Client: The target is quinol monooxygenase YgiN from Microbacterium sp. SLBN-154.

Target sequence: MGEIHLAGELECATEEEAQVVRLLLPEHLRLTRAEVGCVSFEVVATDNPRIWSVEERFADQAVFESHQRRVASSEWGRATAGITRRYSVTGLAG

Starting binder: MSDEVIRKIIKALLKVFEEQAELAEKSGLSKDELVEIFQDAAEKNASKGGLKGLTKEEKKKYRKLAEVFVRNFIKQLDSNEPQQ

Predicted complex (target, then binder):
Amino acid sequence: MGEIHLAGELECATEEEAQVVRLLLPEHLRLTRAEVGCVSFEVVATDNPRIWSVEERFADQAVFESHQRRVASSEWGRATAGITRRYSVTGLAG
Amino acid sequence: MSDEVIRKIIKALLKVFEEQAELAEKSGLSKDELVEIFQDAAEKNASKGGLKGLTKEEKKKYRKLAEVFVRNFIKQLDSNEPQQ
């Protein structure tokens, strides 16, 4: 199995959640793109100011899981943990 | 309200809730009890020096963000969904 591909949306329920996303996203992008094995990482605003389109590619499942662990303990992860994510992932074993 | 003030508020709330989250996970407390503990911690932090000088409107924003963070931390305790 090759790359892991994640695609979907980050959907904020309130303006406060959207503001947190807007403020913290630049650093999150920078840190993620610097990770070994991050092939591409895009989180882009949509026409709806509370929704971001998410598309991510990681070299393999181990890299993807390492990314998830770093994010979970990061400022971004802790501040956005409760924000709704609607995404699908391909390339995982099974 | 400036982005720097809001970033300062976010950082302050994350620090407060980080300190409470480990205790909350070990405590066996109900969700209602956890909400009260997180809200009390945020209120205590509002009077500390790091938040001195905020206007009334900025303090209101602090409280609104605190409510969102409390809800999100409680939701996170129930979820194993990946974060991206």

Consultant: Every structure and binding outcome here is a computed prediction, not a measurement.

Client: The starting binder is our template, and the first trial is I6T+F69H. Its I6 rests against target Q19 and L23, and its F69 against target A79. Does this compromise predicted binding?

Consultant: Yes, severely. No reliable complex emerges. Both replacements make greasy contacts more polar, so either could be responsible.

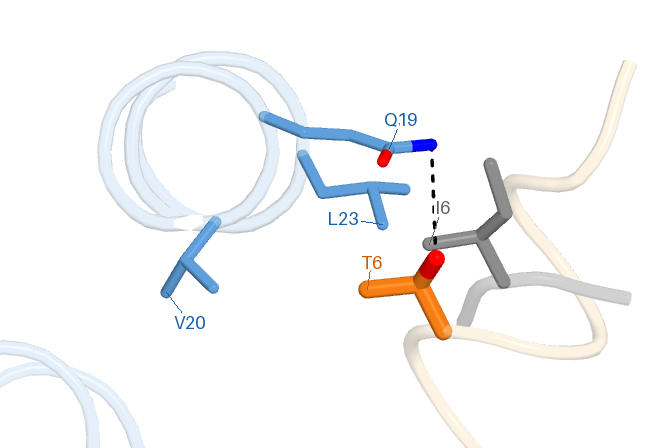
I6T near target Q19, V20 and L23, with the old side chain gray, the new orange and target residues blue. In every panel, a dashed line is a polar contact in that particular model; the discussion ignores those that don't recur across predictions.

Client: Binder E18 forms a salt bridge with target R78, and L65 lies against target E16. How does E18Q+L65R compare with the template?

Consultant: Its predicted affinity falls far short, with no dependable placement. Losing the charge pair or putting arginine in leucine's space might explain it.

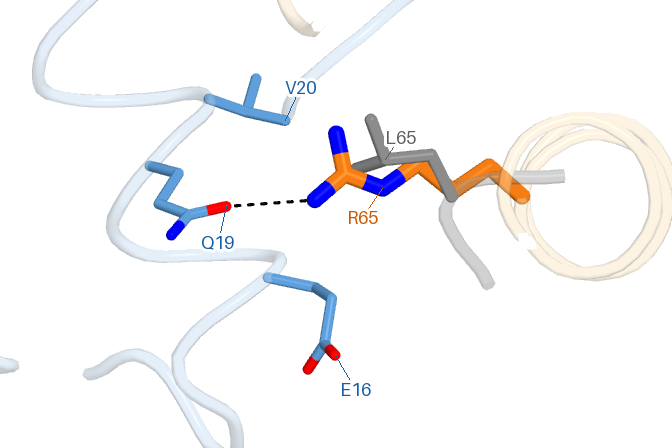
L65R near target E16, Q19 and V20.

Client: In the binder's tail, P82's backbone hydrogen-bonds to target Y87. Q84 touches target L6, E56 and F64, and its backbone bonds to H28. State how P82I+Q84N alters the interaction.

Consultant: The predicted interaction is enhanced, making this the template. Both backbone bonds remain, while N84 adds hydrogen bonds to target H67, E56 and R85 and touches Y87. The shorter amide seems to suit this polar pocket, though I82 may contribute.

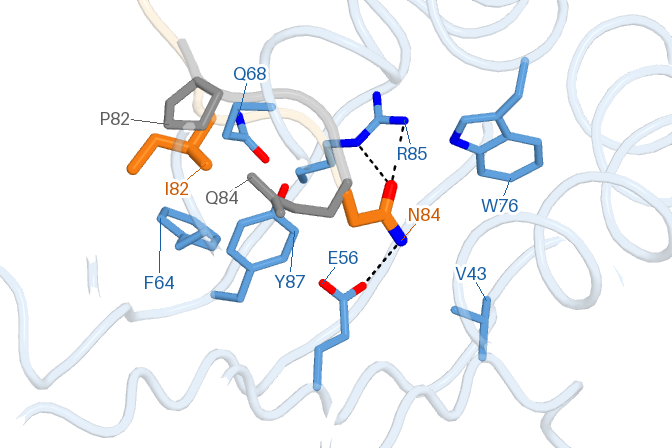
P82I+Q84N with target E56, F64, R85 and Y87.

Client: Binder R71 makes no lasting target contact. True or false: R71Y would outperform the template.

Consultant: False, they are predicted to roughly tie, so the template stays. Tyrosine finds no steady partner either.

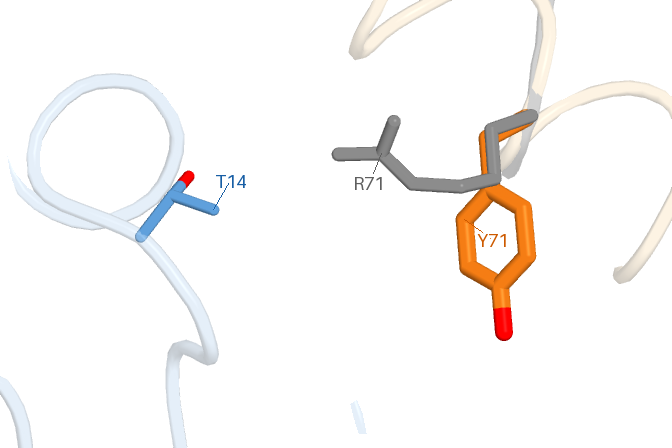
R71Y near target T14.

Client: Binder I6 touches target Q19 and L23, and I82's backbone bonds to target Y87. Does I6N+I82Y compromise binding?

Consultant: Yes, heavily, in the prediction. Y82 keeps that bond and reaches target F64, Q68 and L92, but N6 hardly meets its old partners. Both polar replacements at position 6 accompany large losses, suggesting it needs hydrocarbon, although neither comes alone.

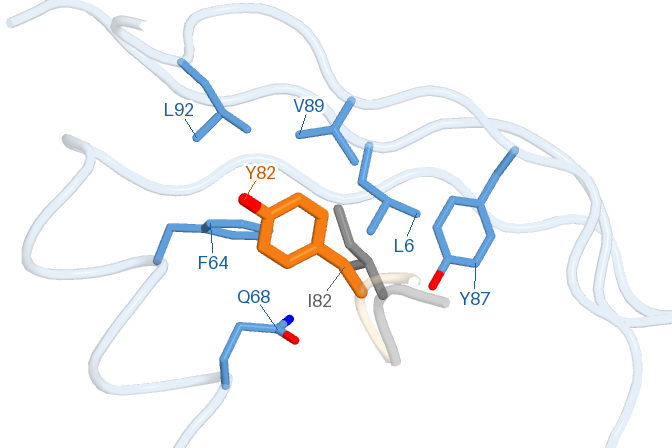
I82Y with target F64, Q68, Y87 and L92.

Client: Binder I10 sits against target V20. How does I10T compare?

Consultant: It falls short in predicted affinity. T10 touches target L23 instead, while binder D3, I6 and R7 lose contacts with that leucine. A smaller, polar side chain probably seats the first helix less well on this hydrophobic patch.

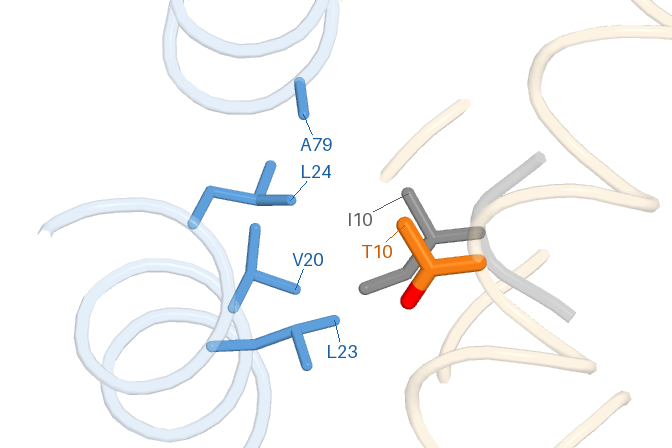
I10T with target V20, L23 and L24.

Client: Binder E81 only grazes target I83, T84 and R85. State how E81D alters the interaction.

Consultant: The modelled interaction is essentially unaltered, and the template stands. D81 has no lasting contact, so there seems little at stake here.

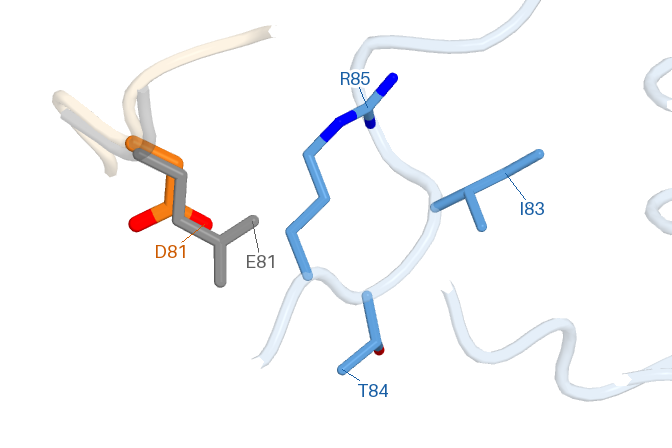
E81D near target I83, T84 and R85.

Client: Binder I6 touches target Q19 and L23, L14 covers target E75, R78 and A79, E18 pairs with R78, and E81 is peripheral. True or false: I6V+L14E+E18R+E81D would outperform the template.

Consultant: False, a near tie is predicted, and we keep the template. V6 retains both contacts, and D81 skims target Q68. E14 takes over the bridge to target R78, perhaps offsetting two like-charge encounters: its own with E75, and binder R18's with R78.

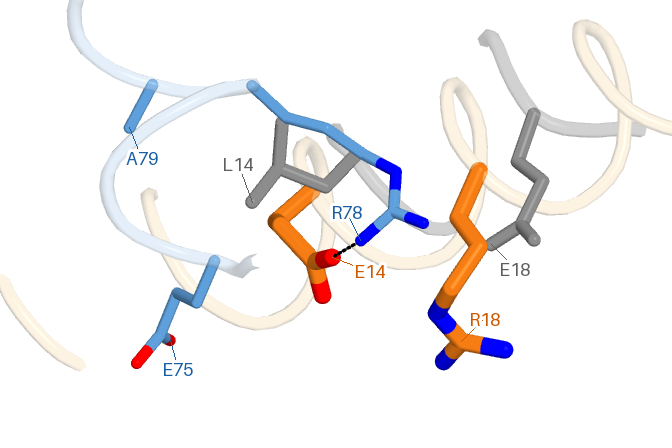
L14E+E18R with target E75, R78 and A79.

Client: Binder I10 touches target V20, L14 touches target E75, R78 and A79, F69 also meets A79, and R71 has no steady partner. Does I10V+L14A+F69Y+R71G compromise binding?

Consultant: Yes, predicted binding weakens. V10 shifts to target L23 and L24, A14 only brushes E75, Y69 keeps A79, and G71 remains unengaged. Binder D3 and I6 lose target L23, as with I10T, so shrinking position 10 is a plausible cause among the four.

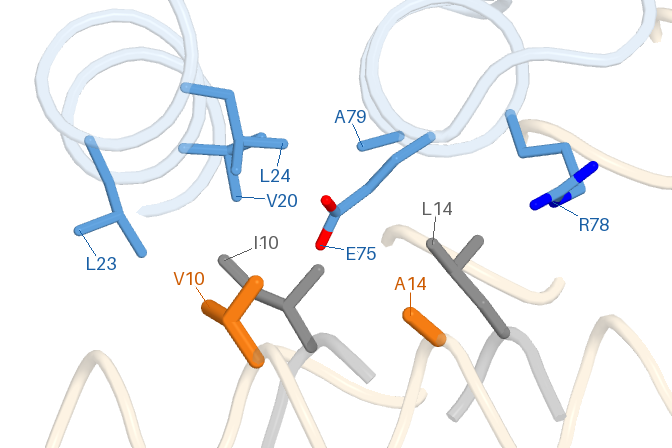
I10V+L14A with target V20, L23, L24 and E75.

Client: Binder N72 hydrogen-bonds to target E17 and touches G82. Binder Q83 bonds to target Q68 and G77 and touches V71. How does N72K+Q83I compare?

Consultant: It is predicted to fall short. K72 keeps only target G82, while I83 lies against target V71, A81 and R85. The lost hydrogen bonds may outweigh the added packing, but I cannot separate the replacements.

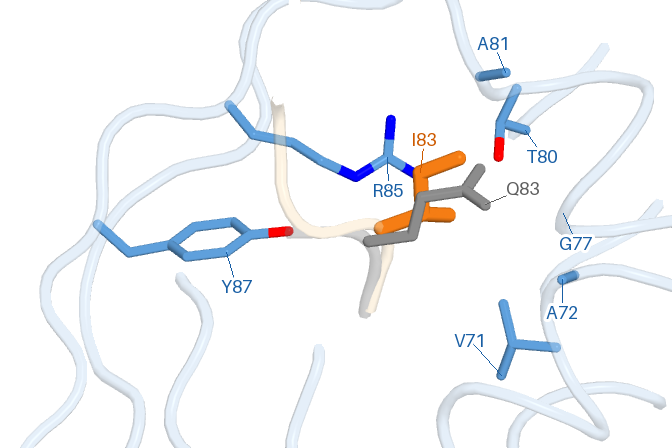
Q83I with target V71, G77, A81 and R85.

Client: Binder D3, I10 and K64 touch target L23, V20 and E16 respectively, and N84 occupies the polar pocket. State how D3M+I10A+K64N+N84F alters the interaction.

Consultant: The predicted interaction is greatly diminished, with no trustworthy arrangement. Alanine removes hydrophobic bulk, and phenylalanine cannot supply asparagine's side-chain hydrogen bonds. Both are suspects, neither isolated.

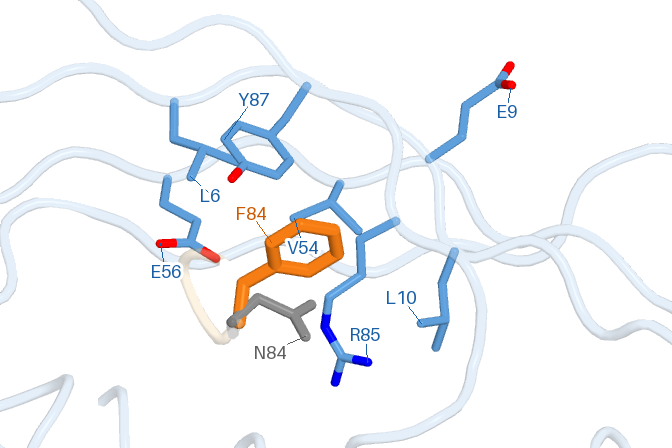
N84F with target L6, E56, R85 and Y87.

Client: Binder N72 bonds to target E17 and touches G82. True or false: N72S would outperform the template.

Consultant: True, it is predicted to, and it becomes the template. S72 hydrogen-bonds to the backbone of target A79 and G82 and touches A81. A small hydroxyl probably fits more closely against the end of this target helix than the longer asparagine or lysine.

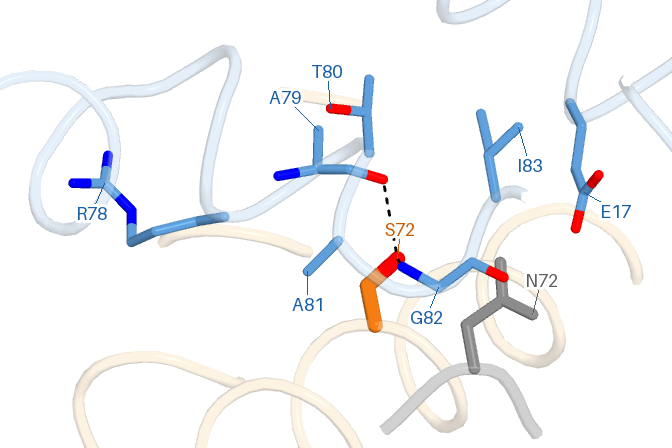
N72S with target E17, A79, A81 and G82.

Client: Binder L14 now touches target E75 and A79, and F73 meets target R78. Does L14F+F73P compromise binding?

Consultant: Yes, a large loss is predicted. F14 spreads across target S73, S74, E75 and R78, and P73's backbone bonds to R78, but binder S72 loses its bond to target A79. Proline may distort the binder's third helix, so phenylalanine is not necessarily at fault.

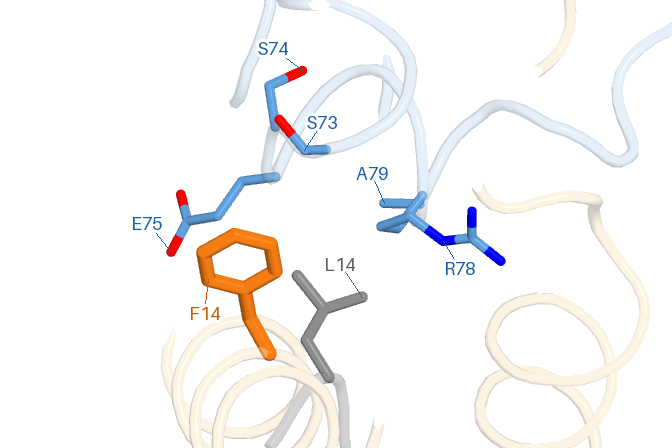
L14F with target S73, S74, E75 and R78.

Client: Binder K64 lies against target E16. How does K64V compare?

Consultant: It closely matches the template in predicted affinity and is not carried forward. Valine still touches target E16, suggesting lysine's charge is dispensable here.

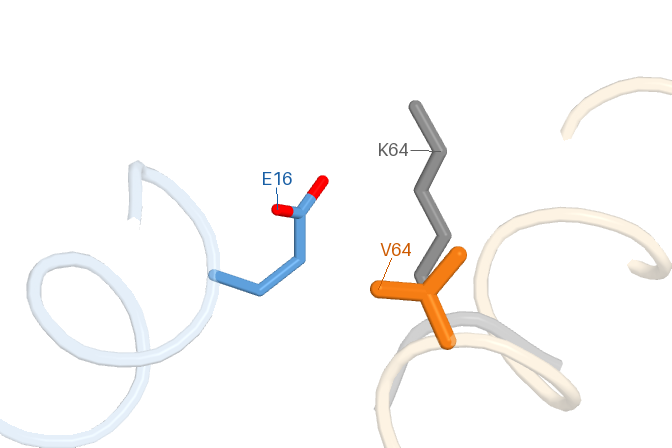
K64V beside target E16.

Client: Binder E18 pairs with target R78, E81 grazes target Q68, Q83 contacts target Q68, V71 and G77, and N84 bonds to target H28, H67, E56 and R85. State how E18A+E81I+Q83L+N84D alters the interaction.

Consultant: The predicted interaction is about the same, so the template stays. A18 nearly leaves target R78, while I81 and L83 gain packing on target A81. D84 keeps its backbone bonds, bonds to target W76 and pairs with R85, but sits near negative E56. Gains and losses may cancel.

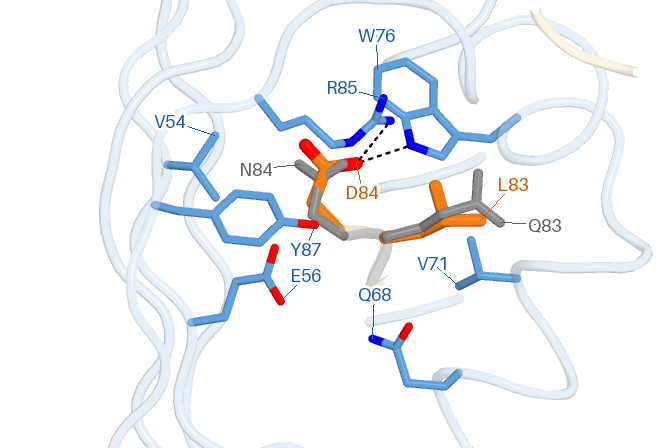
Q83L+N84D with target E56, V71, W76 and R85.

Client: Binder L14 touches target E75 and A79, R71 now pairs with target E17, and L29 and I74 have no steady target partners. True or false: L14Y+L29K+R71K+I74A would outperform the template.

Consultant: True, according to the prediction, and all four enter the template. Y14 lies across target S74, E75 and R78 and hydrogen-bonds to S73's backbone. K71 keeps the salt bridge and adds a bond to target G82's backbone. K29 and A74 remain unengaged. The new bonds plausibly help, but no replacement earns sole credit.

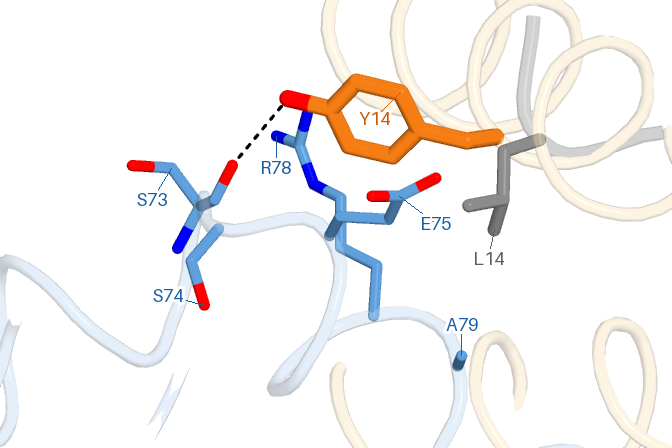
L14Y with target S73, S74, E75 and R78.

Client: Binder Y14 spans target S73 to E75 plus R78, K61 engages target E16 and Q19, Q76 contacts target A72 and A81, and N84 fills the pocket. Does Y14T+K61E+Q76K+N84S compromise binding?

Consultant: No, it is predicted to roughly match the template, which stays. T14 retains only target E75, E61 faces like-charged E16, and K76 preserves its contacts. S84 bonds to target H28, E56, H67 and Q68. The contacts do not explain why the losses cost so little.

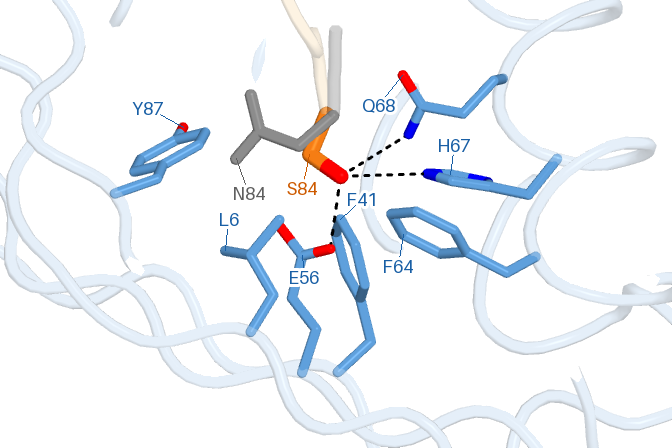
N84S with target E56, H67, Q68 and Y87.

Client: Binder K11 just brushes target E75, while Q76 bonds to target A72's backbone and touches A81. How does K11L+Q76M compare?

Consultant: Predicted affinity is about level, so the template holds. L11 remains marginal and M76 has no lasting contact, suggesting glutamine's bond contributes little.

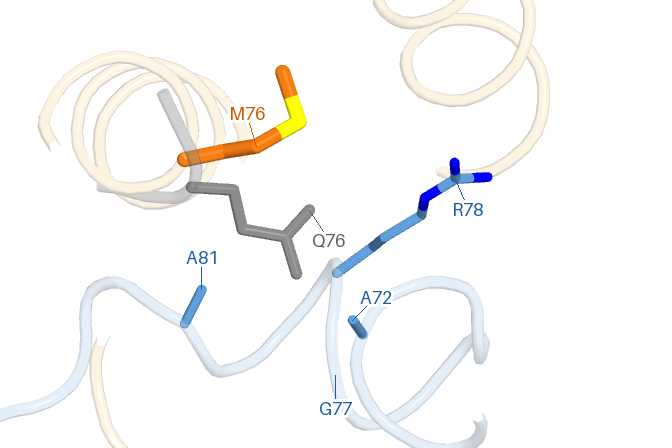
Q76M near target A72, R78 and A81.

Client: Binder K61 pairs with target E16 and hydrogen-bonds to Q19, while E81 grazes target Q68. State how K61R+E81K alters the interaction.

Consultant: The modelled interaction hardly changes, and the template stays. R61 reproduces both contacts, as suits another long, positive side chain, and K81 finds no steady partner.

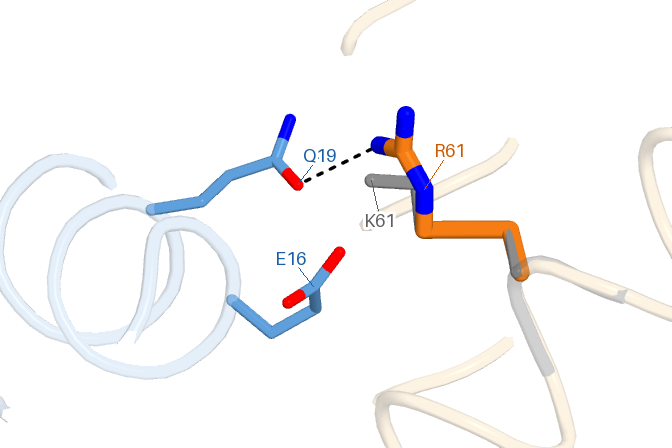
K61R with target E16 and Q19.

Client: Which design is best overall?

Consultant: The one carrying P82I+Q84N, N72S and L14Y+L29K+R71K+I74A. It is predicted to bind far better than the start, with a confidently modelled interface.

Final binder: MSDEVIRKIIKALYKVFEEQAELAEKSGKSKDELVEIFQDAAEKNASKGGLKGLTKEEKKKYRKLAEVFVKSFAKQLDSNEIQN

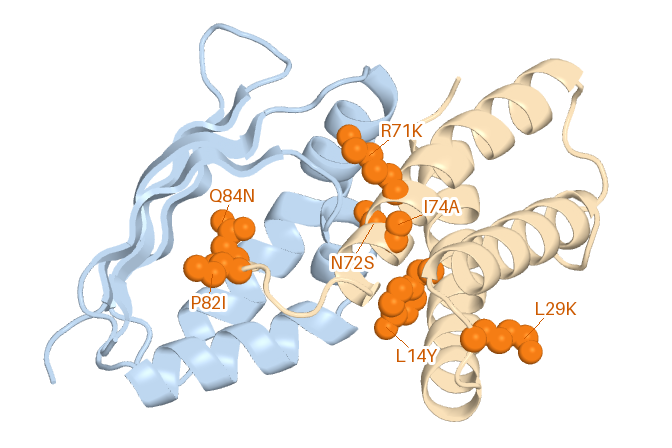
The final complex, with the target pale blue, the binder pale orange and side chains differing from the start as orange spheres.

Client: What does this target want from a binder?

Consultant: The predictions favor hydrophobic binder residues against target V20, L23 and L24: isoleucine at 10, and isoleucine or valine at 6. They favor serine at binder 72 against the target backbone from R78 to G82, the only improvement traced to a single replacement. At binder 84, a short polar side chain suits the pocket around target E56, R85 and Y87, with asparagine retained and aspartate or serine tolerated in combinations.

Binder Y14 over target S73 to E75 and K71 beside target E17 belong to a favored combination, though tyrosine appears replaceable. Binder L65 and F69, touching target E16 and A79, are prudent to keep, while positions 11, 18, 61, 64, 76 and 81 tolerate some change.

The predictions argue against shrinking binder I10. Less certainly, because other replacements come with them, they disfavor polar residues at 6, lysine at 72, proline at 73 and a bulky ring at 84.